Side-chain recognition between a minibinder and a PemK/MazF toxin

The target was a bacterial PemK/MazF family toxin from a type II toxin-antitoxin system. Its site was a largely nonpolar surface of strands and loops with charged residues at the margins, addressed by a helical minibinder of 91 residues. All structures and binding effects described here were computed predictions, not laboratory measurements.

Target sequence: MKTVNRGEVWMVDTPAGDKPFVVVSNQQRNRSLDTVLCARITTSPKRPSLPSVVPIEDRSGAVVGRVLCDDVLQLDKGQLLRRTAAFAPREMSRICDGLNAALACT

Starting binder sequence: NEEEELNKGLSSQDRLVLFLISMMIQEKAKKNPLVSPEITKQLINFVREEIKQNPKGISALEKVKEYKKKATNKEEKAALEILKEVFKEMQ

Backbone model:
């Protein structure tokens, strides 16, 4: 049984090739279901000013990519090919803020 | 394995940054026949070492611009242009 945790970045098998996604669903759901909720990561600077588009920064604040919190998908764990990284808790808080902005739940 | 040994000492966030920059380098390298897979690997290694050596983040754009001015080899110039483009997109 594959273990998939919130904040992990996985390469996902998509029709357009292998793409990076971050797991945003809570751990109880992640343990209980065969699917997880993910947001796509892109290196393209297409929407830099929306609060639901969360920049991924290096230590200097330079932007190397973006989490598209308005593009949440349910993915089968079998589509998650390889874990490449994980976000620190502080960065996951920023992603959570981006999800709230996209969904207007607060 | 060899990649895990090379990445030793990098945090999870540093590995994510390196991975994303590597994707940008690979995408640009595919469009330029002067940039071989071996050169692409050398560019990724350069970025990895910059991350390791600079605790405040990557600050190599001016260094790359200077290397590019001094380069005389077409392959070297093409490789350094990719790095310059990637670092400019990060700003």
């Amino acid at each position: 049984m594959k273990t998939v945790n919130r904040g992990e970045v996985w390469m996902v098998d998509t029709p357009a090739g292998d793409k990076p996604f971050v797991v945003v669903s809570n751990q109880q759901r992640n343990r209980s279901l065969d699917t997880v909720l993910c947001a796509r990561i892109t290196t393209s600077p297409k929407r830099p000013s929306l609060p639901s588009v969360v920049p991924i920064e290096d230590r200097s604040g330079a932007v190397v990519g973006r989490v598209l919190c308005d593009d949440v998908l349910q993915l089968d764990k079998g589509q998650l090919l390889r874990r490449t990284a994980a976000f620190a808790p502080r960065e996951m808080s920023r992603i959570c803020d981006g999800l709230n902005a996209a969904l207007a739940c607060t | 394995n060899e990649e895990e040994e090379l990445n030793k000492g990098l945090s999870s966030q540093d590995r994510l940054v390196l991975f994303l920059i590597s994707m940008m380098i690979q995408e640009k390298a595919k469009k330029n026949p002067l940039v071989s897979p071996e050169i692409t690997k050398q560019l990724i290694n350069f970025v990895r070492e910059e991350i390791k050596q600079n605790p405040k983040g990557i600050s190599a754009l001016e260094k790359v611009k200077e290397y590019k001015k001094k380069a005389t080899n077409k392959e070297e110039k093409a490789a350094l242009e990719i790095l310059k483009e990637v670092f400019k997109e990060m700003q």

The binder laid its second helix across the site, supported by the loop bearing K56 and I58 and by M90 in the fifth helix. Each mutant was made from the best design so far, called the current lead, initially this starting binder. Residues belong to the binder unless assigned to the target.

1. Q13→K + D14→W + L20→I altered the second helix, where Q13 hydrogen-bonded to the backbone of target E57, D14 formed a salt bridge with target R59, and L20 lay against target I41, T43, I56 and V64. The change sharply decreased predicted affinity. No reliable pose emerged. Removing an acid and adding a base near target R59 may have been unfavorable.

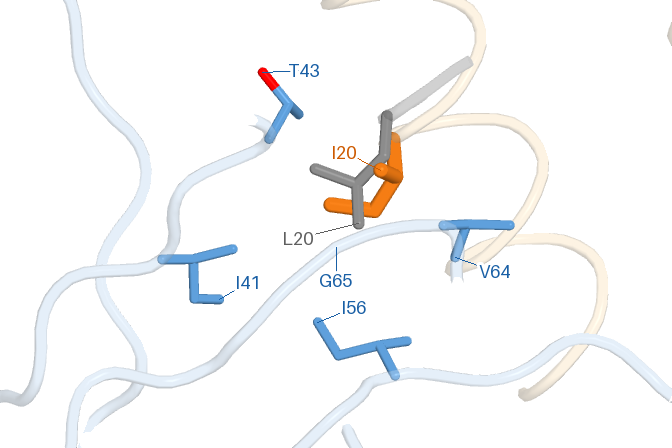
L20→I near target I41, T43, I56 and V64, with the old side chain gray, the new one orange and target residues blue. The close-ups each come from a single predicted structure, whose polar contacts are dashed; a bond that most other predictions lack is treated as absent in the text.

2. In Q13→H + M23→F + E49→Q, Q13 had bonded to the backbone of target E57, M23 had touched target P20, and E49, in the third helix, had no steady partner. The computed verdict was an improved binder. H13 kept the backbone bond and both touched and hydrogen-bonded to target E91. F23 added target M11, F19 gained target A85, and Q49 remained unengaged. The rings probably covered the surface more fully, though their contributions were not separated. This mutant became the current lead.

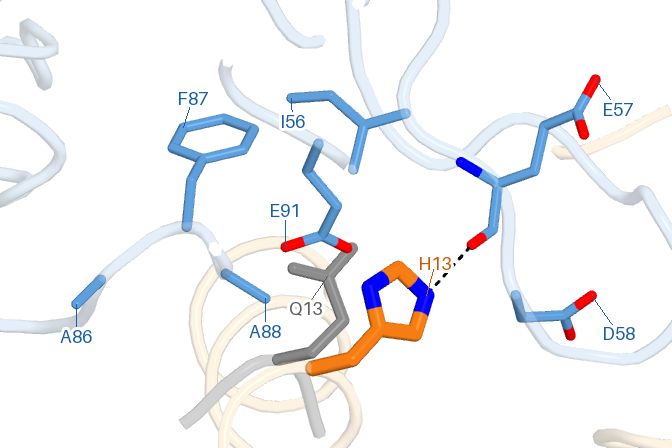
Q13→H with target I56, E57, D58 and E91.

3. L20→I + F23→R replaced a leucine resting on target I56 and V64 and a ring covering target M11 and P20. Benchmarked against the current lead, the mutant ranked far lower for predicted binding. Both positions kept those partners, and R23 bonded to the backbone of target D18, but its charge approached target K19, while F19 lost target A85. Repulsion plausibly outweighed the new bond.

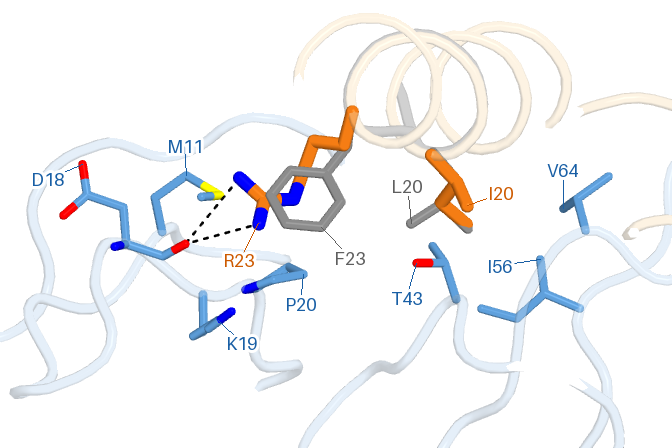
F23→R + L20→I with target M11, D18, K19, P20, I56 and V64.

4. H13→R + F23→M + I58→L involved the histidine at target E57 and E91, the ring on target M11 and P20, and a loop residue whose backbone bonded to target D58. Introducing them brought a steep decline in predicted binding. R13 bonded to the backbone of target E57 and D58 but left E91; M23 lost target M11, and F19 lost target A85. L58 kept its bond, suggesting that the cost lay in the helix.

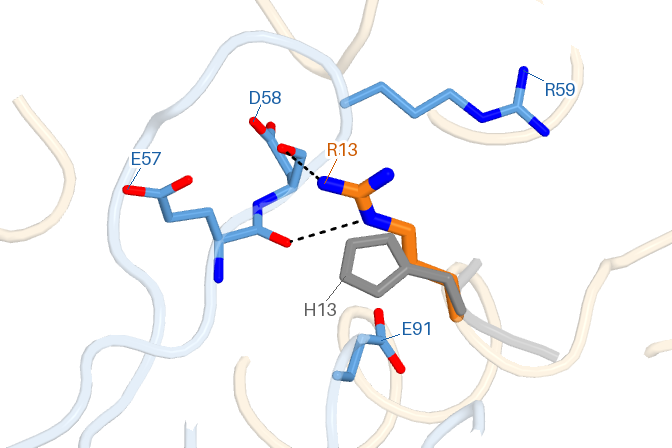
H13→R with target E57, D58, R59 and E91.

5. S12→E + F19→H + M24→V fell in the second helix. S12 had bonded to the backbone of target A86, F19 had spanned target V9, M11, P20, T84 and A85, and M24 had met target T43 and V64. The change decreased predicted affinity. E12 only grazed target A86, and V24 retained just target T43. H19 kept target M11 and T84, hydrogen-bonding to the latter, which apparently did not repay the lost nonpolar contact.

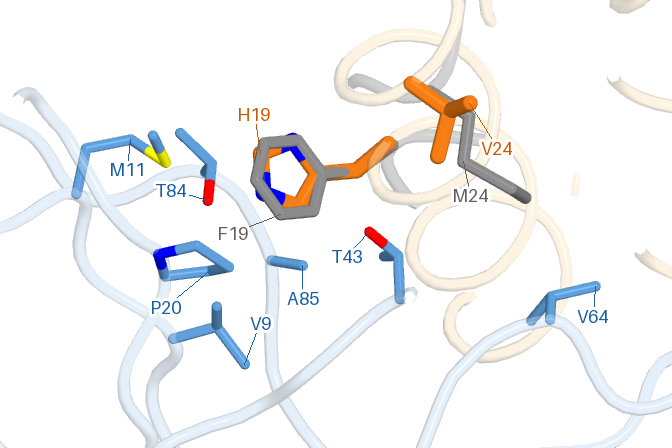
F19→H + M24→V with target M11, P20, T43, V64 and T84.

6. D14→S + F19→L + I58→V changed the partner of target R59, the ring on the strands around target M11, and the loop residue bonded to target D58. The predicted verdict was a severely impaired binder. S14 had no steady partner, L19 reached only target M11, and V58 merely brushed target S60. L20 gained target I41, but H13 no longer lay against target E91. Losses at several anchors probably added up.

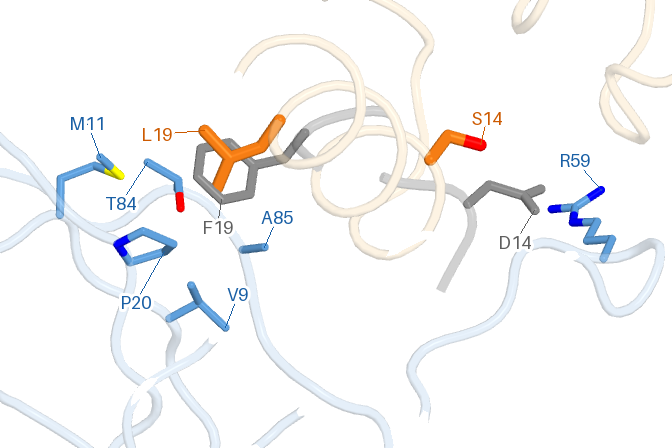
F19→L + D14→S with target M11, P20, R59, T84 and A85.

7. F19→Y + E89→K + M90→A combined that same ring with fifth-helix positions. E89 had skimmed target P45 and V63; M90 had rested on target A62 and V64, its backbone bonded to that of target V63. Against the current lead, predicted binding ranked far lower. Y19 retained only target M11, K89 grazed target V63, A90 kept only target V64, and F23 lost its partners. Shortening M90 may have loosened the whole interface.

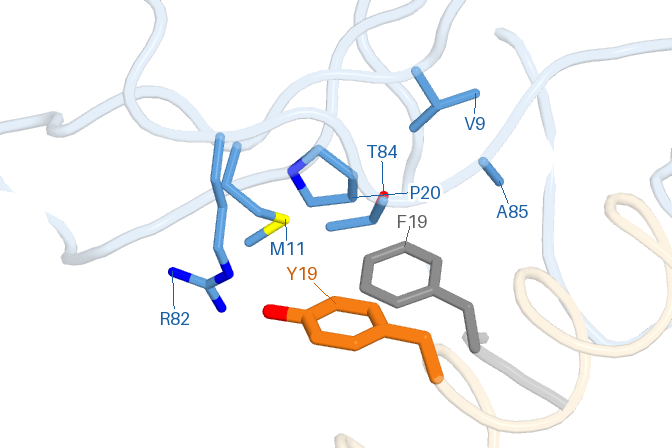
F19→Y with target V9, M11, P20, T84 and A85.

8. F19→H + F23→W + M90→I replaced both rings over target M11 and P20 and the methionine at target A62, V63 and V64. The result was a large decline in modelled binding. H19 again held only target M11 and T84, W23 lay on target K19, P20 and T43, and I90 kept only target V64. L20 gained target I41 and N54 a backbone bond to target R59, but these evidently could not offset the disturbed packing.

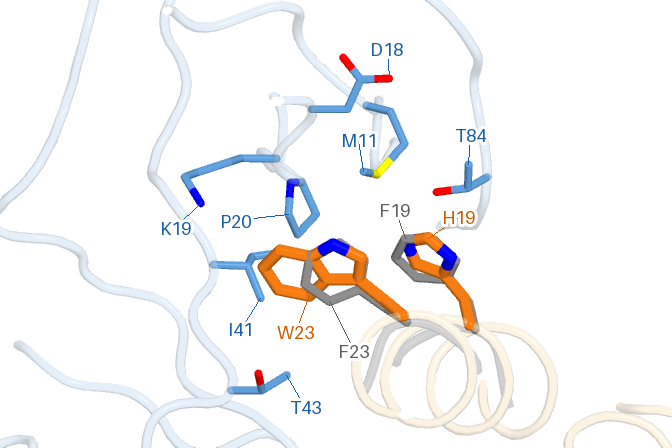
F19→H + F23→W with target M11, K19, P20, T43 and T84.

9. In D14→N + L16→D + I58→N, D14 had paired with target R59, L16 had nestled against target I56, A85 and F87, and I58 had bonded to target D58. Predicted affinity decreased greatly. The complex could not be placed with confidence. Burying a carboxylate among nonpolar groups is costly, and that probably compounded the removal of the salt bridge.

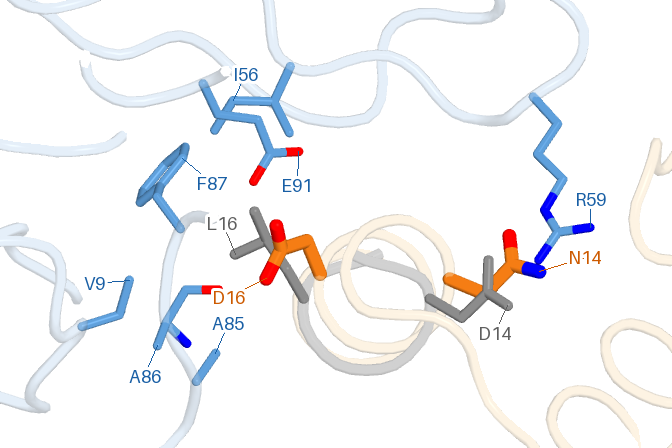
L16→D + D14→N, laid onto the current lead's pose, with target I56, R59, A85 and F87.

10. L16→Q + F23→L altered the leucine at target I56, A85 and F87 and the ring at target M11 and P20. The computed verdict was a much poorer binder. Q16 lost target I56, L23 lost target M11, and F19 lost target A85. A polar amide and a smaller aliphatic group seemed ill suited to covering these hydrophobic patches.

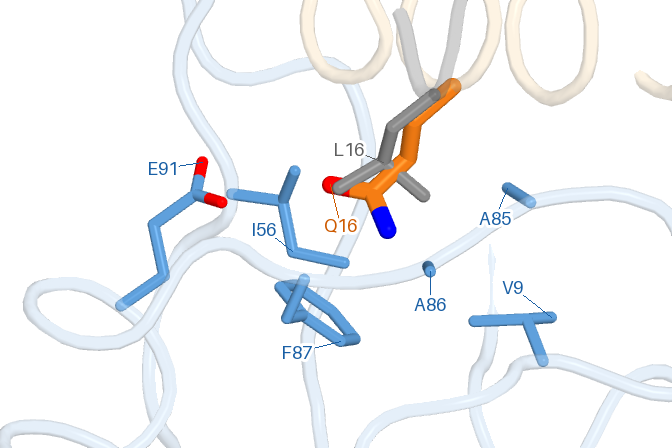
L16→Q with target V9, I56, A85 and F87.

11. F19→M + I58→V exchanged the ring spread across the target's strands and the loop residue bonded to target D58. The mutant ranked below the current lead for predicted binding. V58 preserved the backbone bond, whereas M19 touched only target T84. Hydrophobicity alone appeared insufficient at position 19, where a flat ring had covered more surface.

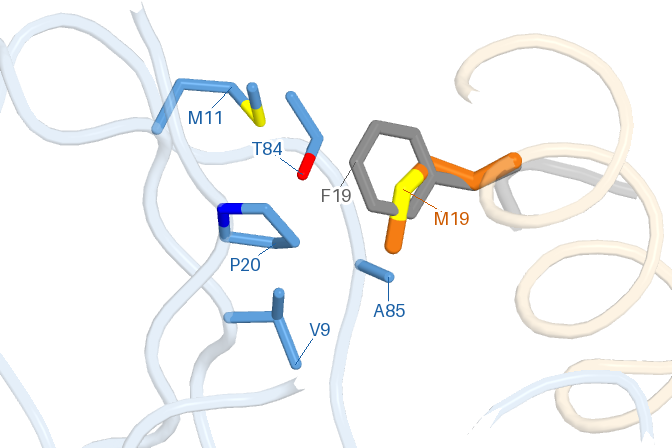
F19→M with target V9, M11, P20, T84 and A85.

12. K56→I + M90→D lay outside the second helix. The backbones of K56 and M90 had bonded to those of target S60 and V63, respectively, and M90 had also touched target A62 and V64. Introducing the pair brought a decline in predicted binding. I56 of the binder only grazed target R59, and F19 lost target A85. D90 touched and bonded to target V63 and formed a salt bridge with target R66, probably too exposed to compensate.

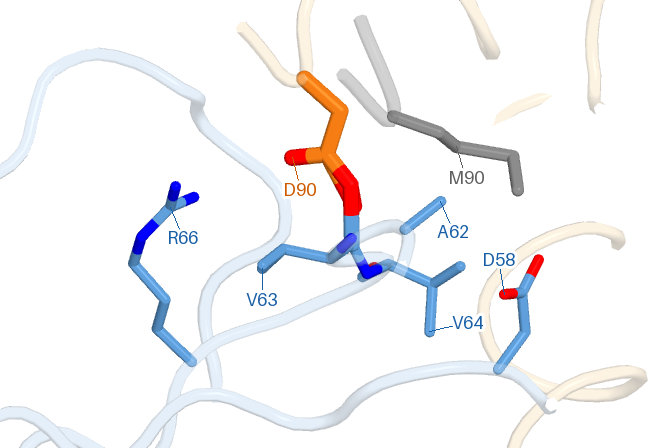
M90→D with target A62, V63, V64 and R66.

13. In F23→M + M24→R + Q26→K, F23 had covered target M11 and P20, M24 had met target T43 and V64, and Q26, further along the helix, had no steady partner. The change lowered predicted affinity. M23 kept only target P20, R24 skimmed target T43 and P45, K26 stayed free, and F19 lost target A85. Thinner nonpolar coverage was the likely cause.

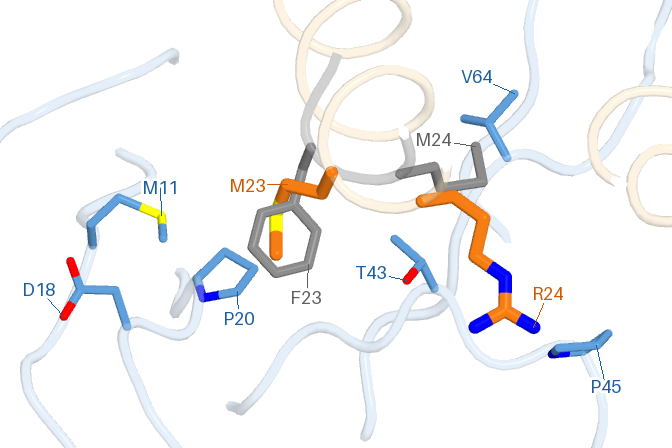
F23→M + M24→R with target M11, P20, T43, P45 and V64.

14. S12→I + K88→E replaced the serine bonded to the backbone of target A86 and a fifth-helix lysine with no lasting target contact. The predicted verdict was an improved binder. I12 lay against target A86, while E88 remained unengaged. Nonpolar contact may have been worth more here than an exposed hydrogen bond, although an indirect effect of E88 could not be excluded. Both substitutions were carried into the new current lead.

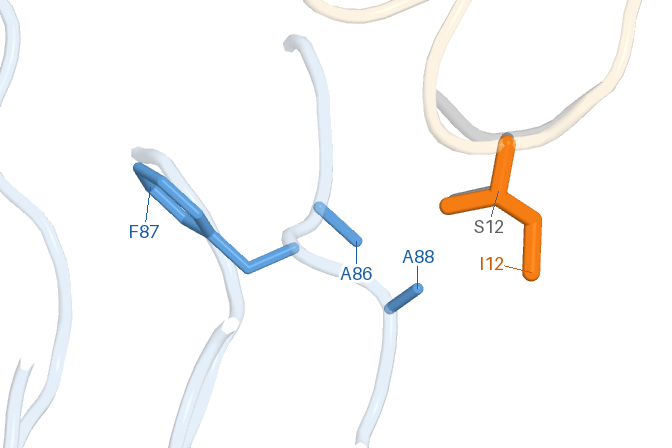
S12→I with target A86, F87 and A88.

15. F19→I + F23→I replaced the rings sharing target M11 and P20, of which F19 also reached target T84 and A85. Benchmarked against the current lead, predicted binding ranked far lower. I19 touched only target T84, and I23 met target P20 and T43. E27 gained a salt bridge with target K19, but H13 no longer lay against target E91. The short, branched chains left target M11 uncovered, a likely penalty.

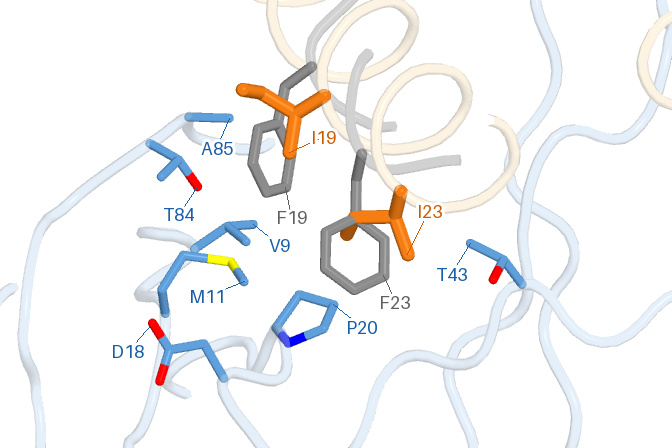
F19→I + F23→I with target M11, P20, T43, T84 and A85.

16. L16→F + V17→Y changed neighbors in the second helix: L16 had contacted target I56, A85 and F87, and V17 target D58 and V64. Modelled binding declined steeply. No dependable pose was found. Aromatic rings were perhaps too bulky for positions where the helix lay close to the target.

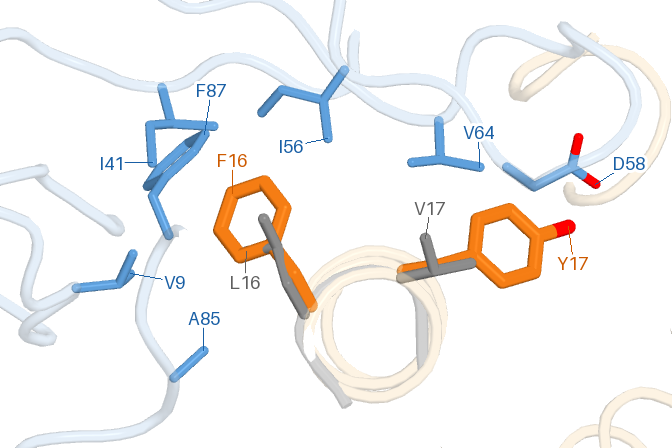
L16→F + V17→Y, laid onto the current lead's pose, with target I56, D58, V64, A85 and F87.

17. In I12→W + L16→Y + G57→Q, I12 had rested on target A86, L16 on target I56, A85 and F87, and loop residue G57 had brushed target D58, R59 and S60. The change greatly decreased predicted affinity. The binder's placement became uncertain, leaving no contacts to interpret. Crowding at position 16 was again plausible, though all the substitutions added bulk.

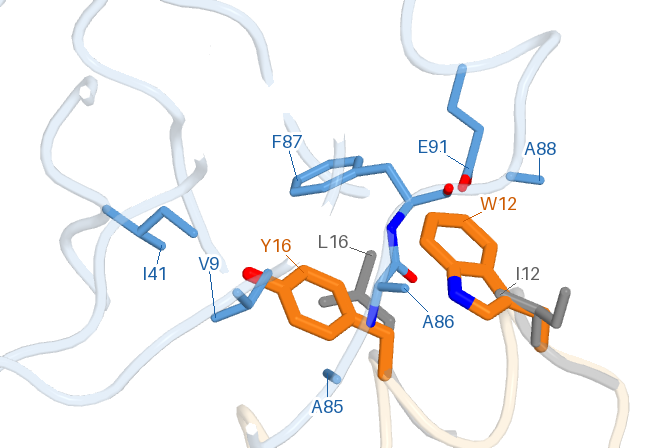
L16→Y + I12→W, laid onto the current lead's pose, with target V9, A85, A86 and F87.

18. S11→Q + H13→R + K56→S involved a loop serine grazing target R59, the histidine at target E57 and E91, and the lysine whose backbone bonded to target S60. The computed verdict was an impaired binder. Q11 hydrogen-bonded to target R59, S56 kept the backbone bond, and R13 bonded to the backbone of target E57 and D58 while pairing with E91. E3 paired with target R82 and I12 reached target A88, although L20 lost target T43. These mostly added contacts did not explain the decline.

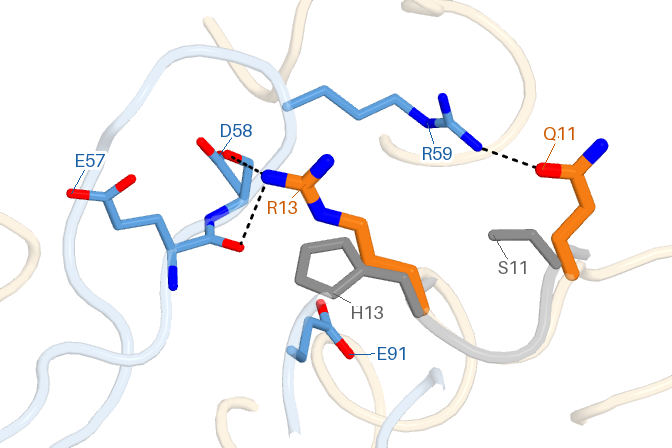
H13→R + S11→Q with target E57, D58, R59 and E91.

19. F19→Y + I58→L altered the ring on target M11, P20, T84 and A85 and the loop residue bonded to target D58. Against the current lead, the mutant ranked lower for predicted binding. Both positions kept their contacts, and only L20 lost a partner, target T43. The contacts explained little; the hydroxyl may have been costly to bury, or leucine may have suited the loop less well.

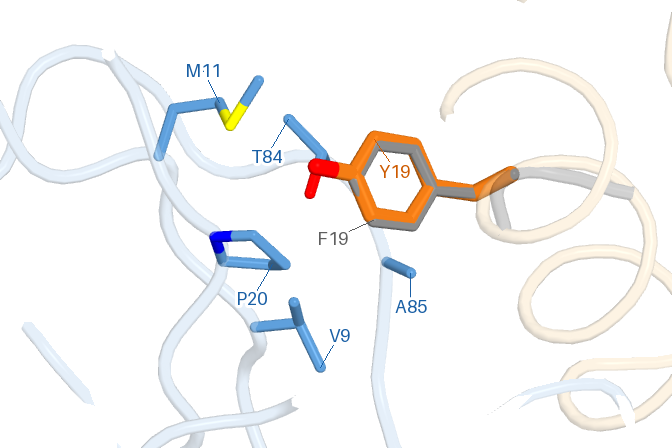
F19→Y with target V9, M11, P20, T84 and A85.

The best design overall was mutant 14, carrying S12→I + Q13→H + M23→F + E49→Q + K88→E. It ranked far above the starting binder for predicted binding, and its interface was modelled with confidence.

Final binder sequence: NEEEELNKGLSIHDRLVLFLISFMIQEKAKKNPLVSPEITKQLINFVRQEIKQNPKGISALEKVKEYKKKATNKEEKAALEILKEVFEEMQ

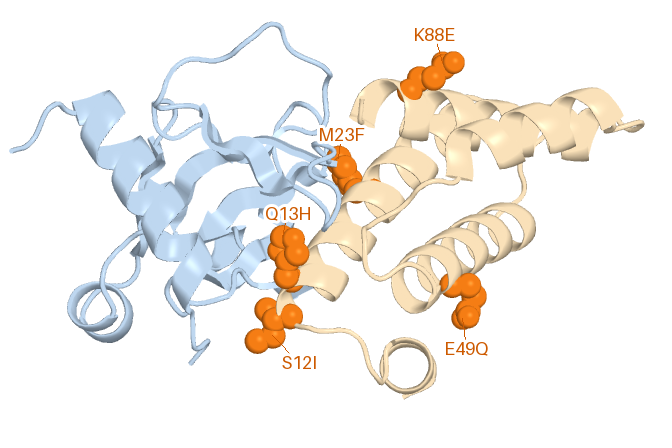
The final complex, with the target pale blue, the binder pale orange and side chains that differ from the start as orange spheres.

Because substitutions were always tested together, the preference at each position remained an inference. The predictions favored a nonpolar face on the second helix: phenylalanines at 19 and 23 over target M11 and P20, with F19 extending to target T84 and A85; leucine at 16 against target I56, A85 and F87; and isoleucine at 12 on target A86. Aliphatic V17, L20, I21 and M24 gathered around target V64, joined by M90 from the fifth helix. At the margins, they favored histidine at 13 for target E57 and E91, aspartate at 14 for target R59, and backbone bonds from K56, I58 and M90 to target S60, D58 and V63.

The predictions disfavored polar or aromatic residues at 16, every tested replacement of either phenylalanine, arginine at 13, loss of the acid at 14, and positive charge near target K19. Extra hydrogen bonds and salt bridges did not rescue mutants that gave up nonpolar coverage.